Reshaping a nanobody interface with a FlgD Ig-like domain

The target is a FlgD Ig-like domain-containing protein from unclassified Spirochaetota, and the sequence used may be one domain of it. The site spans several strands and their neighbouring loops, mixing hydrophobic side chains with charged ones.

Target sequence: MKFRNKIILVLMLTLSQPLYALDMKSIVAYPVPFNPEKTKLIVDNPAASFGAHKVLLSIFDVNGDMVLKKTLSAFPVYWNGRNGGGRLVKPGLYIIKIEIDDDNGDYGKKIIRILVDY

Starting nanobody: QVQLVESGGGLVQAGGSLRLSCAASGFTLTNAIVRWYRQAPGKEREWVAAISGIGDSTYYADSVKGRFTISRDNAKNTVYLQMNSLKPEDTAVYYCNVVSAISPDRELNYWGQGTQVTVSA

Computed backbone of the complex, before any changes:
């Protein structure tokens, strides 16, 4: 009895990691395909109840080269399809990395692949 | 003129069902991400559900999973929230929301006026 209760308690303690690990599953990017001549890409979090937080948006091409890096304070986050020099990126696949640091020190990361098509 | 109009709210007993509608005029909801939020008096607005894209991926807050279903009817330019097994804690004003970019230089954030849902014990 006592030994099984201690095992259950230890398992519950190991499973009681911070309950505030950020849930990134609702973060989406749209429209896809993305046509920067007609619209902006919108990165949004419908469940955005992280409190005060920072959003780091990093965009890469398929070679892993940085296209853009922006820090913002809230969702939705927008991208006009231009690199850091203000030039429109070429059609192709791009990787959107979203990183969130909240005011409790919790961290989340999500990778979204998008198609730029125009 | 762009509008989002919610309807279908009302008074229902706990355990009952309601279907909310979010009808758009002046723009199309096809391929848009449409979200439902709710706000009880004196509380912060909270996200409830979302539907996105051509594939109609759906997302739900944990408090409503298995009870609420979001759906889209593109022919009617309308999104629905089917609410089953309603609880008193579901009592709130329900709002639909669309975030859109209408050109490379402009973003829009559309909110309806809301529809009241009251669930009695």
């Amino acid at each position: 009895m006592k030994f099984r209760n201690k095992i259950i308690l230890v398992l519950m303690l190991t499973l009681s990691q911070p309950l505030y690990a950020l849930d990134m599953k609702s973060i989406v990017a749209y429209p896809v395909p993305f046509n920067p001549e007609k619209t902006k890409l919108i990165v949004d979090n419908p469940a955005a109840s992280f409190g005060a937080h920072k959003v780091l948006l990093s965009i890469f091409d398929v070679n892993g080269d940085m296209v853009l890096k922006k820090t913002l304070s809230a969702f939705p986050v927008y991208w006009n399809g231009r690199n850091g020099g203000g030039r429109l990126v070429k059609p192709g696949l791009y990787i959107i990395k979203i990183e969130i640091d909240d005011d409790n020190g919790d961290y989340g990361k999500k990778i979204i692949r998008i198609l730029v098509d125009y | 003129q762009v509008q989002l109009v919610e309807s279908g709210g009302g008074l229902v007993q706990a355990g009952g069902s309601l279907r909310l509608s979010c009808a758009a005029s002046g723009f199309t909801l096809t391929n848009a991400i449409v979200r439902w939020y709710r706000q009880a008096p004196g509380k912060e607005r909270e996200w409830v559900a979302a539907i996105s894209g051509i594939g109609d991926s759906t997302y739900y807050a944990d408090s409503v999973k298995g009870r609420f279903t979001i759906s889209r009817d593109n022919a009617k330019n309308t999104v629905y929230l089917q609410m089953n097994s309603l609880k008193p804690e579901d009592t709130a004003v329900y709002y639909c929301n669309v975030v859109s970019a209408i050109s490379p230089d402009r973003e829009l954030n559309y909110w309806g006026q809301g529809t009241q849902v009251t669930v009695s014990a």

Each chain is numbered sequentially, without an antibody numbering scheme. All structures and changes in binding here are predictions, not measurements.

The starting nanobody is the first running best. Its CDR1 loop meets target Tyr30, Asp44 and Pro46, and CDR2 reaches target Ser26, Val28 and Pro46. CDR3 lies along target Glu37 to Lys40 and also contacts target Tyr30, Ile42, Pro76 and Tyr78.

Trial 1 pairs Ile33Val in CDR1 with Asp105Gly in CDR3. The isoleucine rests against target Tyr30, while the aspartate grazes target Lys40. The variant ranks lower and cannot be placed reliably on the target. Reduced packing or a looser loop could be responsible.

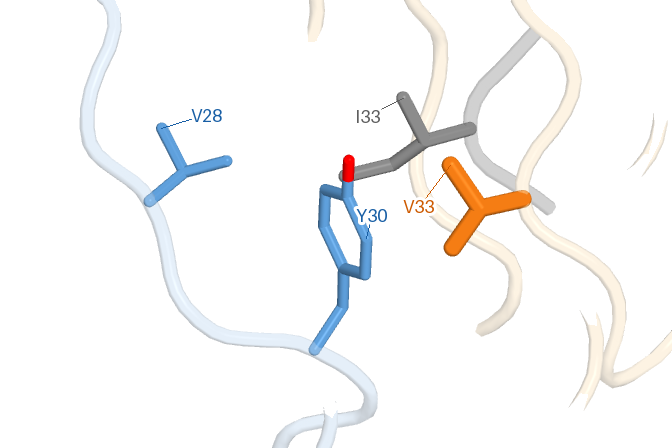
Ile33Val near target Val28 and Tyr30, with the old side chain gray, the new one orange and target residues blue. These views use one predicted model apiece and draw its polar contacts as dashes; a bond that most other predictions lack is treated as absent in the text.

Trial 2 makes Val99Leu and Ala101Trp in CDR3. The valine has a backbone hydrogen bond with target Tyr30 and nestles against target Ile42, Pro76 and Tyr78. The alanine has one with target Thr39 and touches target Lys40. The pair comes out behind in the prediction. No dependable pose emerges, so crowding is only a plausible explanation.

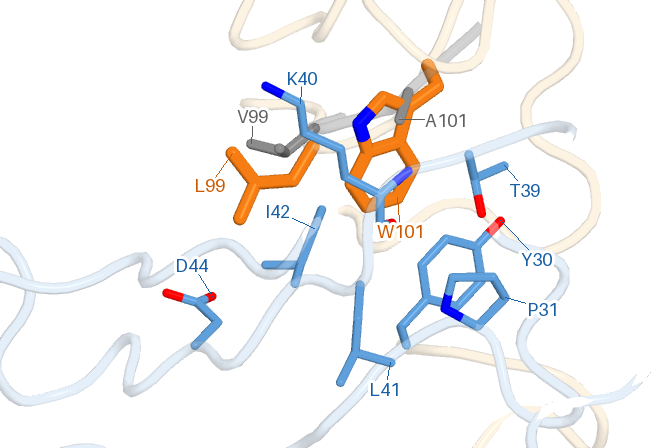
Val99Leu and Ala101Trp near target Tyr30, Thr39, Lys40 and Ile42.

Trial 3 combines Ile33Val, beside target Tyr30, with Arg35His. The arginine forms a salt bridge with target Asp44 and leans on target Pro46. This design is inferior by the score, and its placement is uncertain. Histidine, shorter and mostly neutral, would probably lose the salt bridge, though either substitution may contribute.

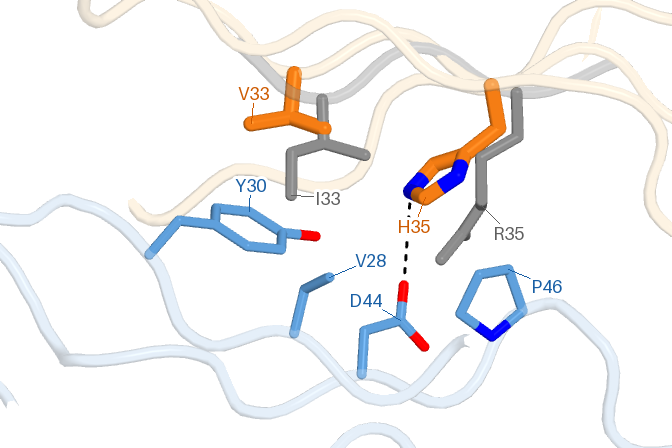
Ile33Val and Arg35His near target Tyr30, Asp44 and Pro46.

Trial 4 tests Ser103Asp, where the serine skims target Lys38, Thr39 and Lys40. The variant ranks about level and is not kept. Aspartate remains just as peripheral, apparently too loosely placed to pair with either lysine. New contacts from binder Tyr37 to target Phe50 and binder Pro104 to target Thr39 bring no net benefit.

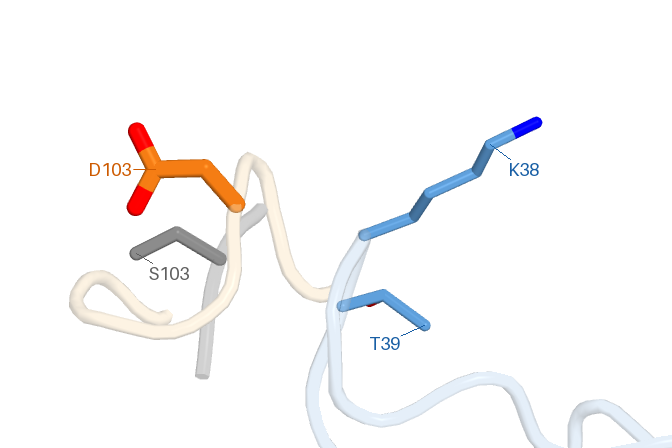
Ser103Asp near target Lys38 and Thr39, with the old binder laid onto the new pose.

Trial 5 introduces Ala101His and Pro104Glu. The alanine meets target Thr39 and Lys40, and the proline lies against target Glu37 and Lys38. The design falls far behind in the prediction and has no trustworthy pose. Histidine may crowd the loop, while glutamate removes a rigid ring and could repel target Glu37.

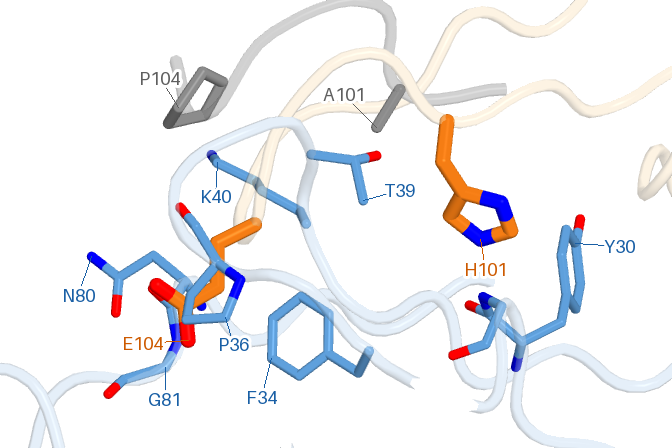
Ala101His and Pro104Glu laid onto the earlier pose, near target Pro31, Pro36, Thr39 and Lys40.

In trial 6, Ser100Arg replaces a serine in marginal contact with target Ile42. It ranks far lower. Its contacts cannot be assigned, but a long, charged side chain may be hard to accommodate beside this hydrophobic residue.

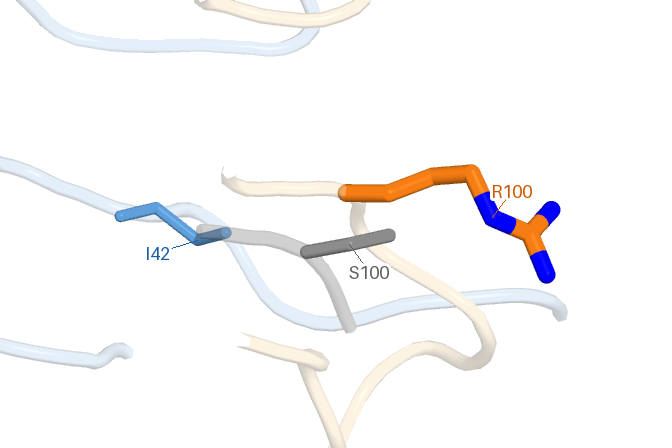
Ser100Arg laid onto the earlier pose, beside target Ile42.

Trial 7 applies Val99Tyr and Ala101Tyr to the residues with backbone hydrogen bonds to target Tyr30 and Thr39. The result is far inferior by the score, with no reliable placement. Added bulk may hold the backbones apart, although the two substitutions cannot be judged separately.

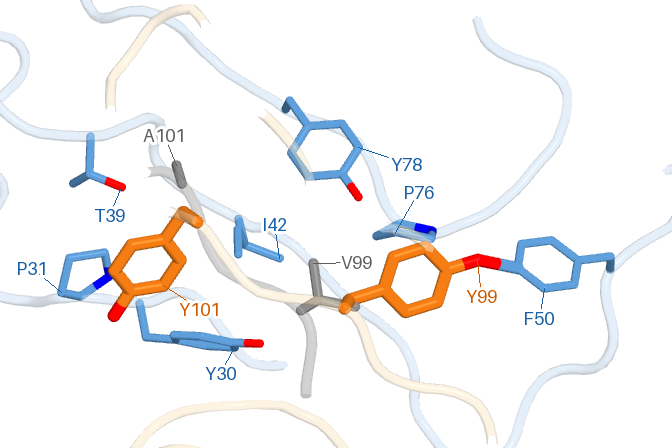
Val99Tyr and Ala101Tyr near target Tyr30, Thr39, Ile42 and Tyr78.

Trial 8 makes Asp105Pro, where the aspartate only brushes target Lys40. The variant ranks much lower and its pose is unresolved. So light a contact does not explain the drop; proline may impose an unsuitable bend on CDR3.

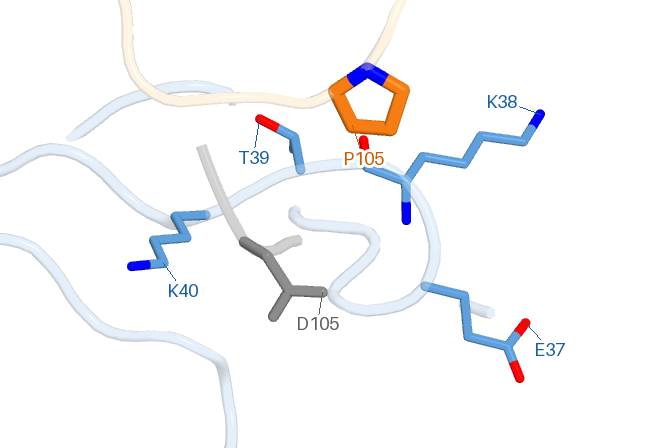
Asp105Pro laid onto the earlier pose, near target Glu37 to Lys40.

Trial 9, Pro104Phe, replaces the ring resting on target Glu37 and Lys38. It comes out far behind in the prediction, without a credible pose. Together with trial 5, this suggests that proline's compact shape or backbone restraint suits this position.

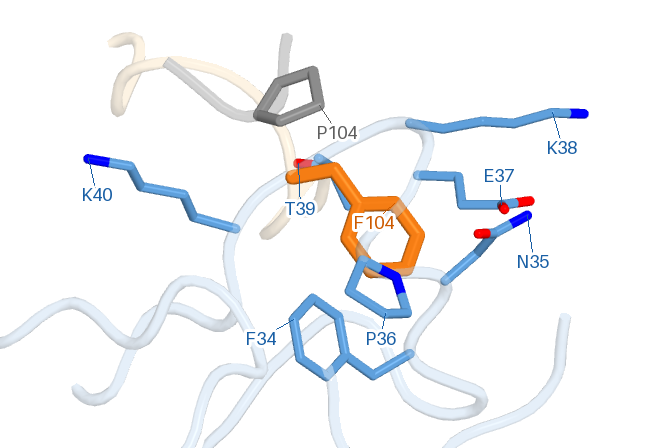
Pro104Phe laid onto the earlier pose, near target Phe34 to Lys40.

Trial 10 joins Ser52Val in CDR2 with Asp105Glu. The serine has no consistent target contact, and the aspartate grazes target Lys40. The modelled interface improves, and this becomes the running best. Valine packs against target Val28 and Tyr30, while glutamate still hardly reaches the lysine. Binder Asn31 gains a backbone hydrogen bond with target Tyr30, and binder Tyr37 and Trp47 meet target Phe50 and Ser26, respectively. Covering the hydrophobic patch is a likely benefit, though neither substitution is tested alone.

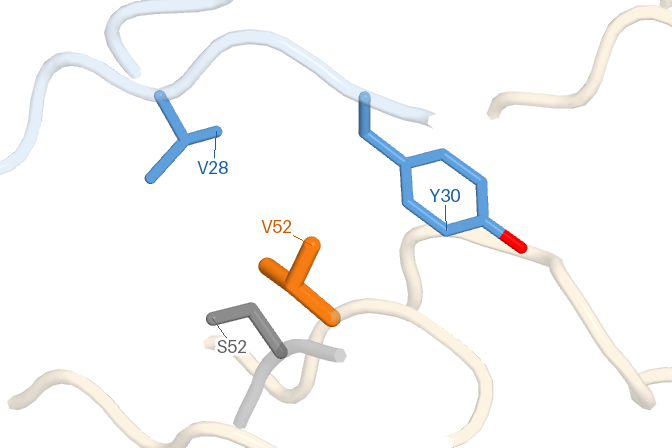
Ser52Val beside target Val28 and Tyr30.

Trial 11 adds Thr30Ser and Gly53Val. The threonine has no steady partner, and the glycine lightly touches target Tyr30. The design ranks higher, so both substitutions carry forward. Neither new residue contacts the target consistently. Binder Asn31 trades its hydrogen bond for packing against target Pro31, and binder Ile33 loses a contact with target Ile42. These changes do not readily explain the gain.

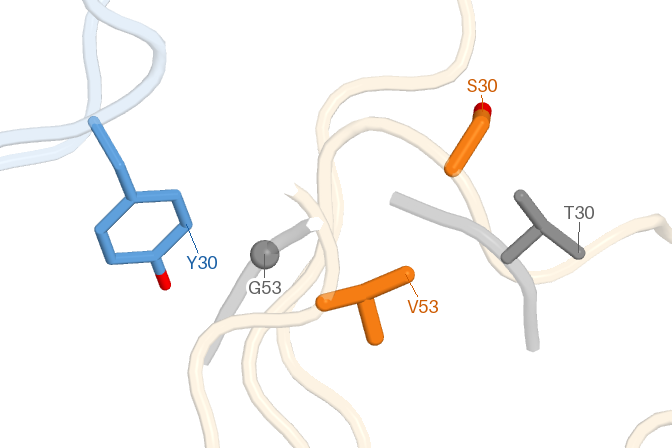
Thr30Ser and Gly53Val, shown with target Tyr30.

Trial 12 tests Glu107Pro. The glutamate lies against target Lys40 and Tyr78 and forms a salt bridge with the lysine. The modelled interface deteriorates sharply. Proline retains only the tyrosine contact. Binder Pro104 gains a backbone hydrogen bond with target Lys40, but binder Ala101 loses its bond with target Thr39, and binder Asn31 leaves target Pro31. The missing charge pair and a shifted loop probably both matter.

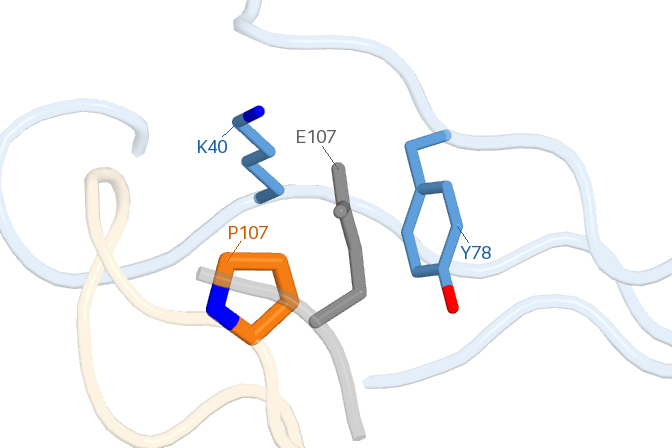
Glu107Pro beside target Lys40 and Tyr78.

Trial 13 makes Ile33Met, where the isoleucine sits against target Tyr30. It comes out ahead in the prediction and becomes the running best. Methionine keeps that contact and also reaches target Pro46. Binder Arg35 and Tyr37 gain hydrogen bonds to target Ser49, with the tyrosine also packing there, while binder Ala101 loses contact with target Ile42. A longer, flexible hydrophobic chain seems well suited to spanning the two target rings.

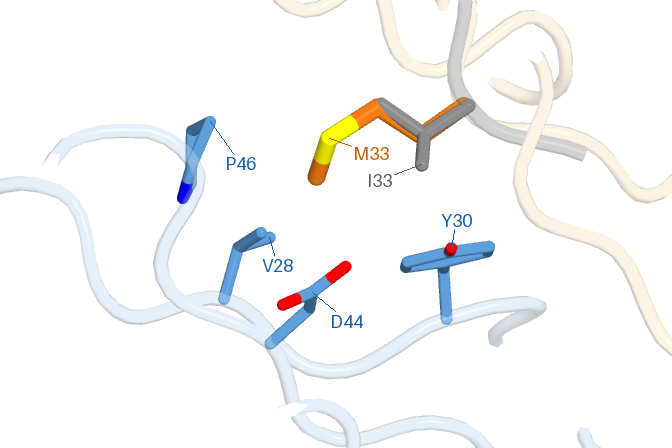
Ile33Met among target Val28, Tyr30, Asp44 and Pro46.

Trial 14 combines Asn31Val and Val52Asn. The original asparagine touches target Pro31, and the original valine covers target Val28 and Tyr30. By the score, the variant is far inferior. Binder Val31 has no stable contact and binder Asn52 only skims its patch. The lost packing probably outweighs new contacts from binder Met33 to target Asp44 and binder Ala50 to target Pro46.

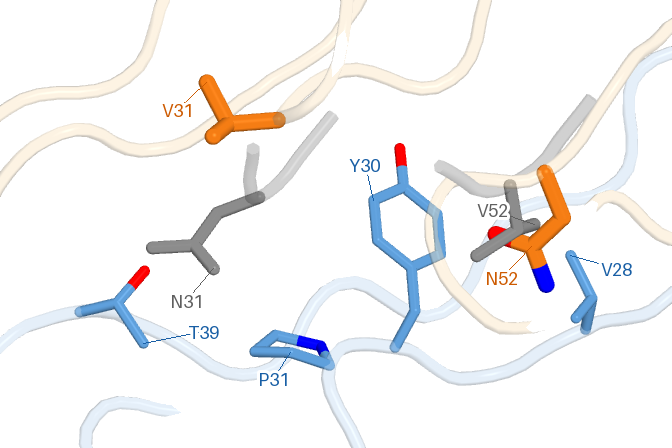
Asn31Val and Val52Asn near target Val28, Tyr30 and Pro31.

Trial 15 tests Ala101Trp alone, replacing the alanine that bonds with target Thr39 and touches target Lys40. It ranks far lower. Tryptophan presses against target Thr39 and Ile42, but the backbone hydrogen bond and lysine contact disappear, as does packing between binder Tyr37 and target Ser49. Bulk appears to prevent close backbone pairing, consistent with every earlier substitution here.

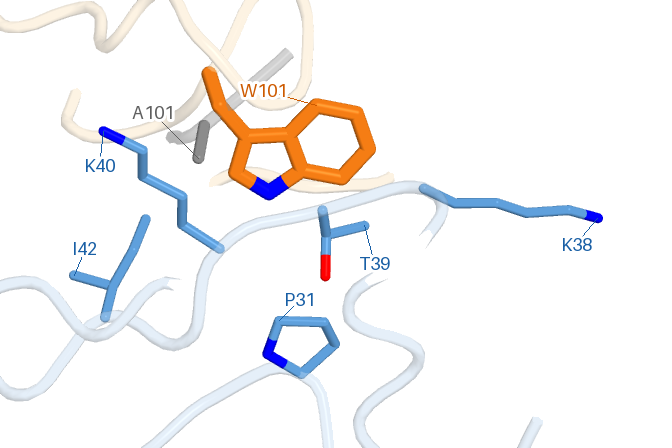
Ala101Trp near target Thr39, Lys40 and Ile42.

Trial 16 pairs Met33Ile with Ile102Leu. The methionine spans target Tyr30 and Pro46, while binder Ile102 brushes target Lys38. The modelled interface deteriorates. Leucine stays marginal, and the restored isoleucine reaches only the tyrosine. Losing the proline contact is a likely cause, given trial 13, although leucine may contribute.

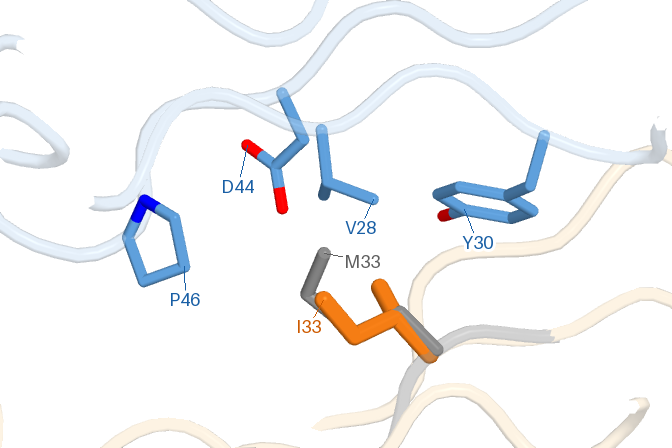
Met33Ile among target Val28, Tyr30, Asp44 and Pro46.

Trial 17 makes Val52Tyr and Val99Trp. The first valine covers target Val28 and Tyr30; the second has a backbone hydrogen bond with target Tyr30 and contacts target Ile42 and Pro76. The pair finishes far behind in the prediction, with no dependable pose. One or both aromatic rings may be too large for the space.

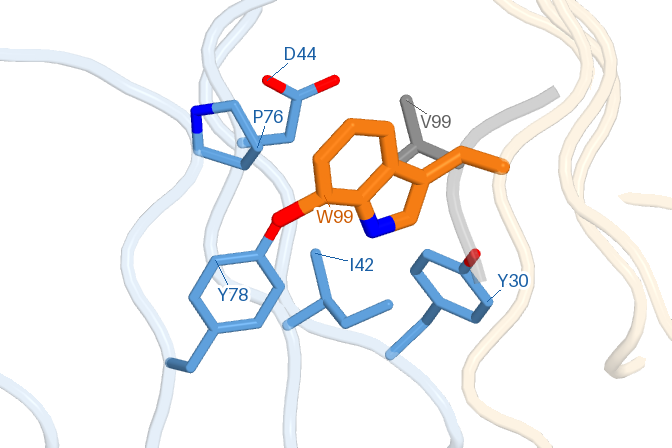
Val99Trp near target Tyr30, Ile42, Pro76 and Tyr78.

The best design overall comes from trial 13 and ranks far higher than the start in the prediction. It carries Thr30Ser, Ile33Met, Ser52Val, Gly53Val and Asp105Glu.

Final nanobody: QVQLVESGGGLVQAGGSLRLSCAASGFTLSNAMVRWYRQAPGKEREWVAAIVVIGDSTYYADSVKGRFTISRDNAKNTVYLQMNSLKPEDTAVYYCNVVSAISPERELNYWGQGTQVTVSA

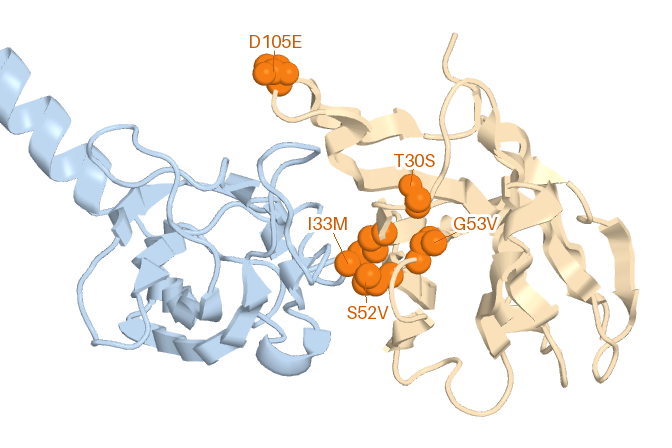
The final complex, with the target pale blue, the binder pale orange and side chains that differ from the start as orange spheres.

Against this target, the predictions favor moderately sized hydrophobic side chains around target Val28, Tyr30 and Pro46: methionine at binder position 33 and, on evidence from paired substitutions, valine at 52. They favor keeping the salt bridges from binder Arg35 to target Asp44 and binder Glu107 to target Lys40. Binder Asn31 rests on target Pro31 and binder Tyr59 on target Val28, while framework Tyr37, Arg45, Trp47 and Trp111 engage the target loop from Pro46 to Phe50.

In CDR3, the predictions favor compact residues: Val99 and Ala101 for close backbone hydrogen bonding, and Pro104 against target Glu37 and Lys38. They disfavor bulky replacements at binder positions 99 to 101 and 104, and new prolines at 105 or 107.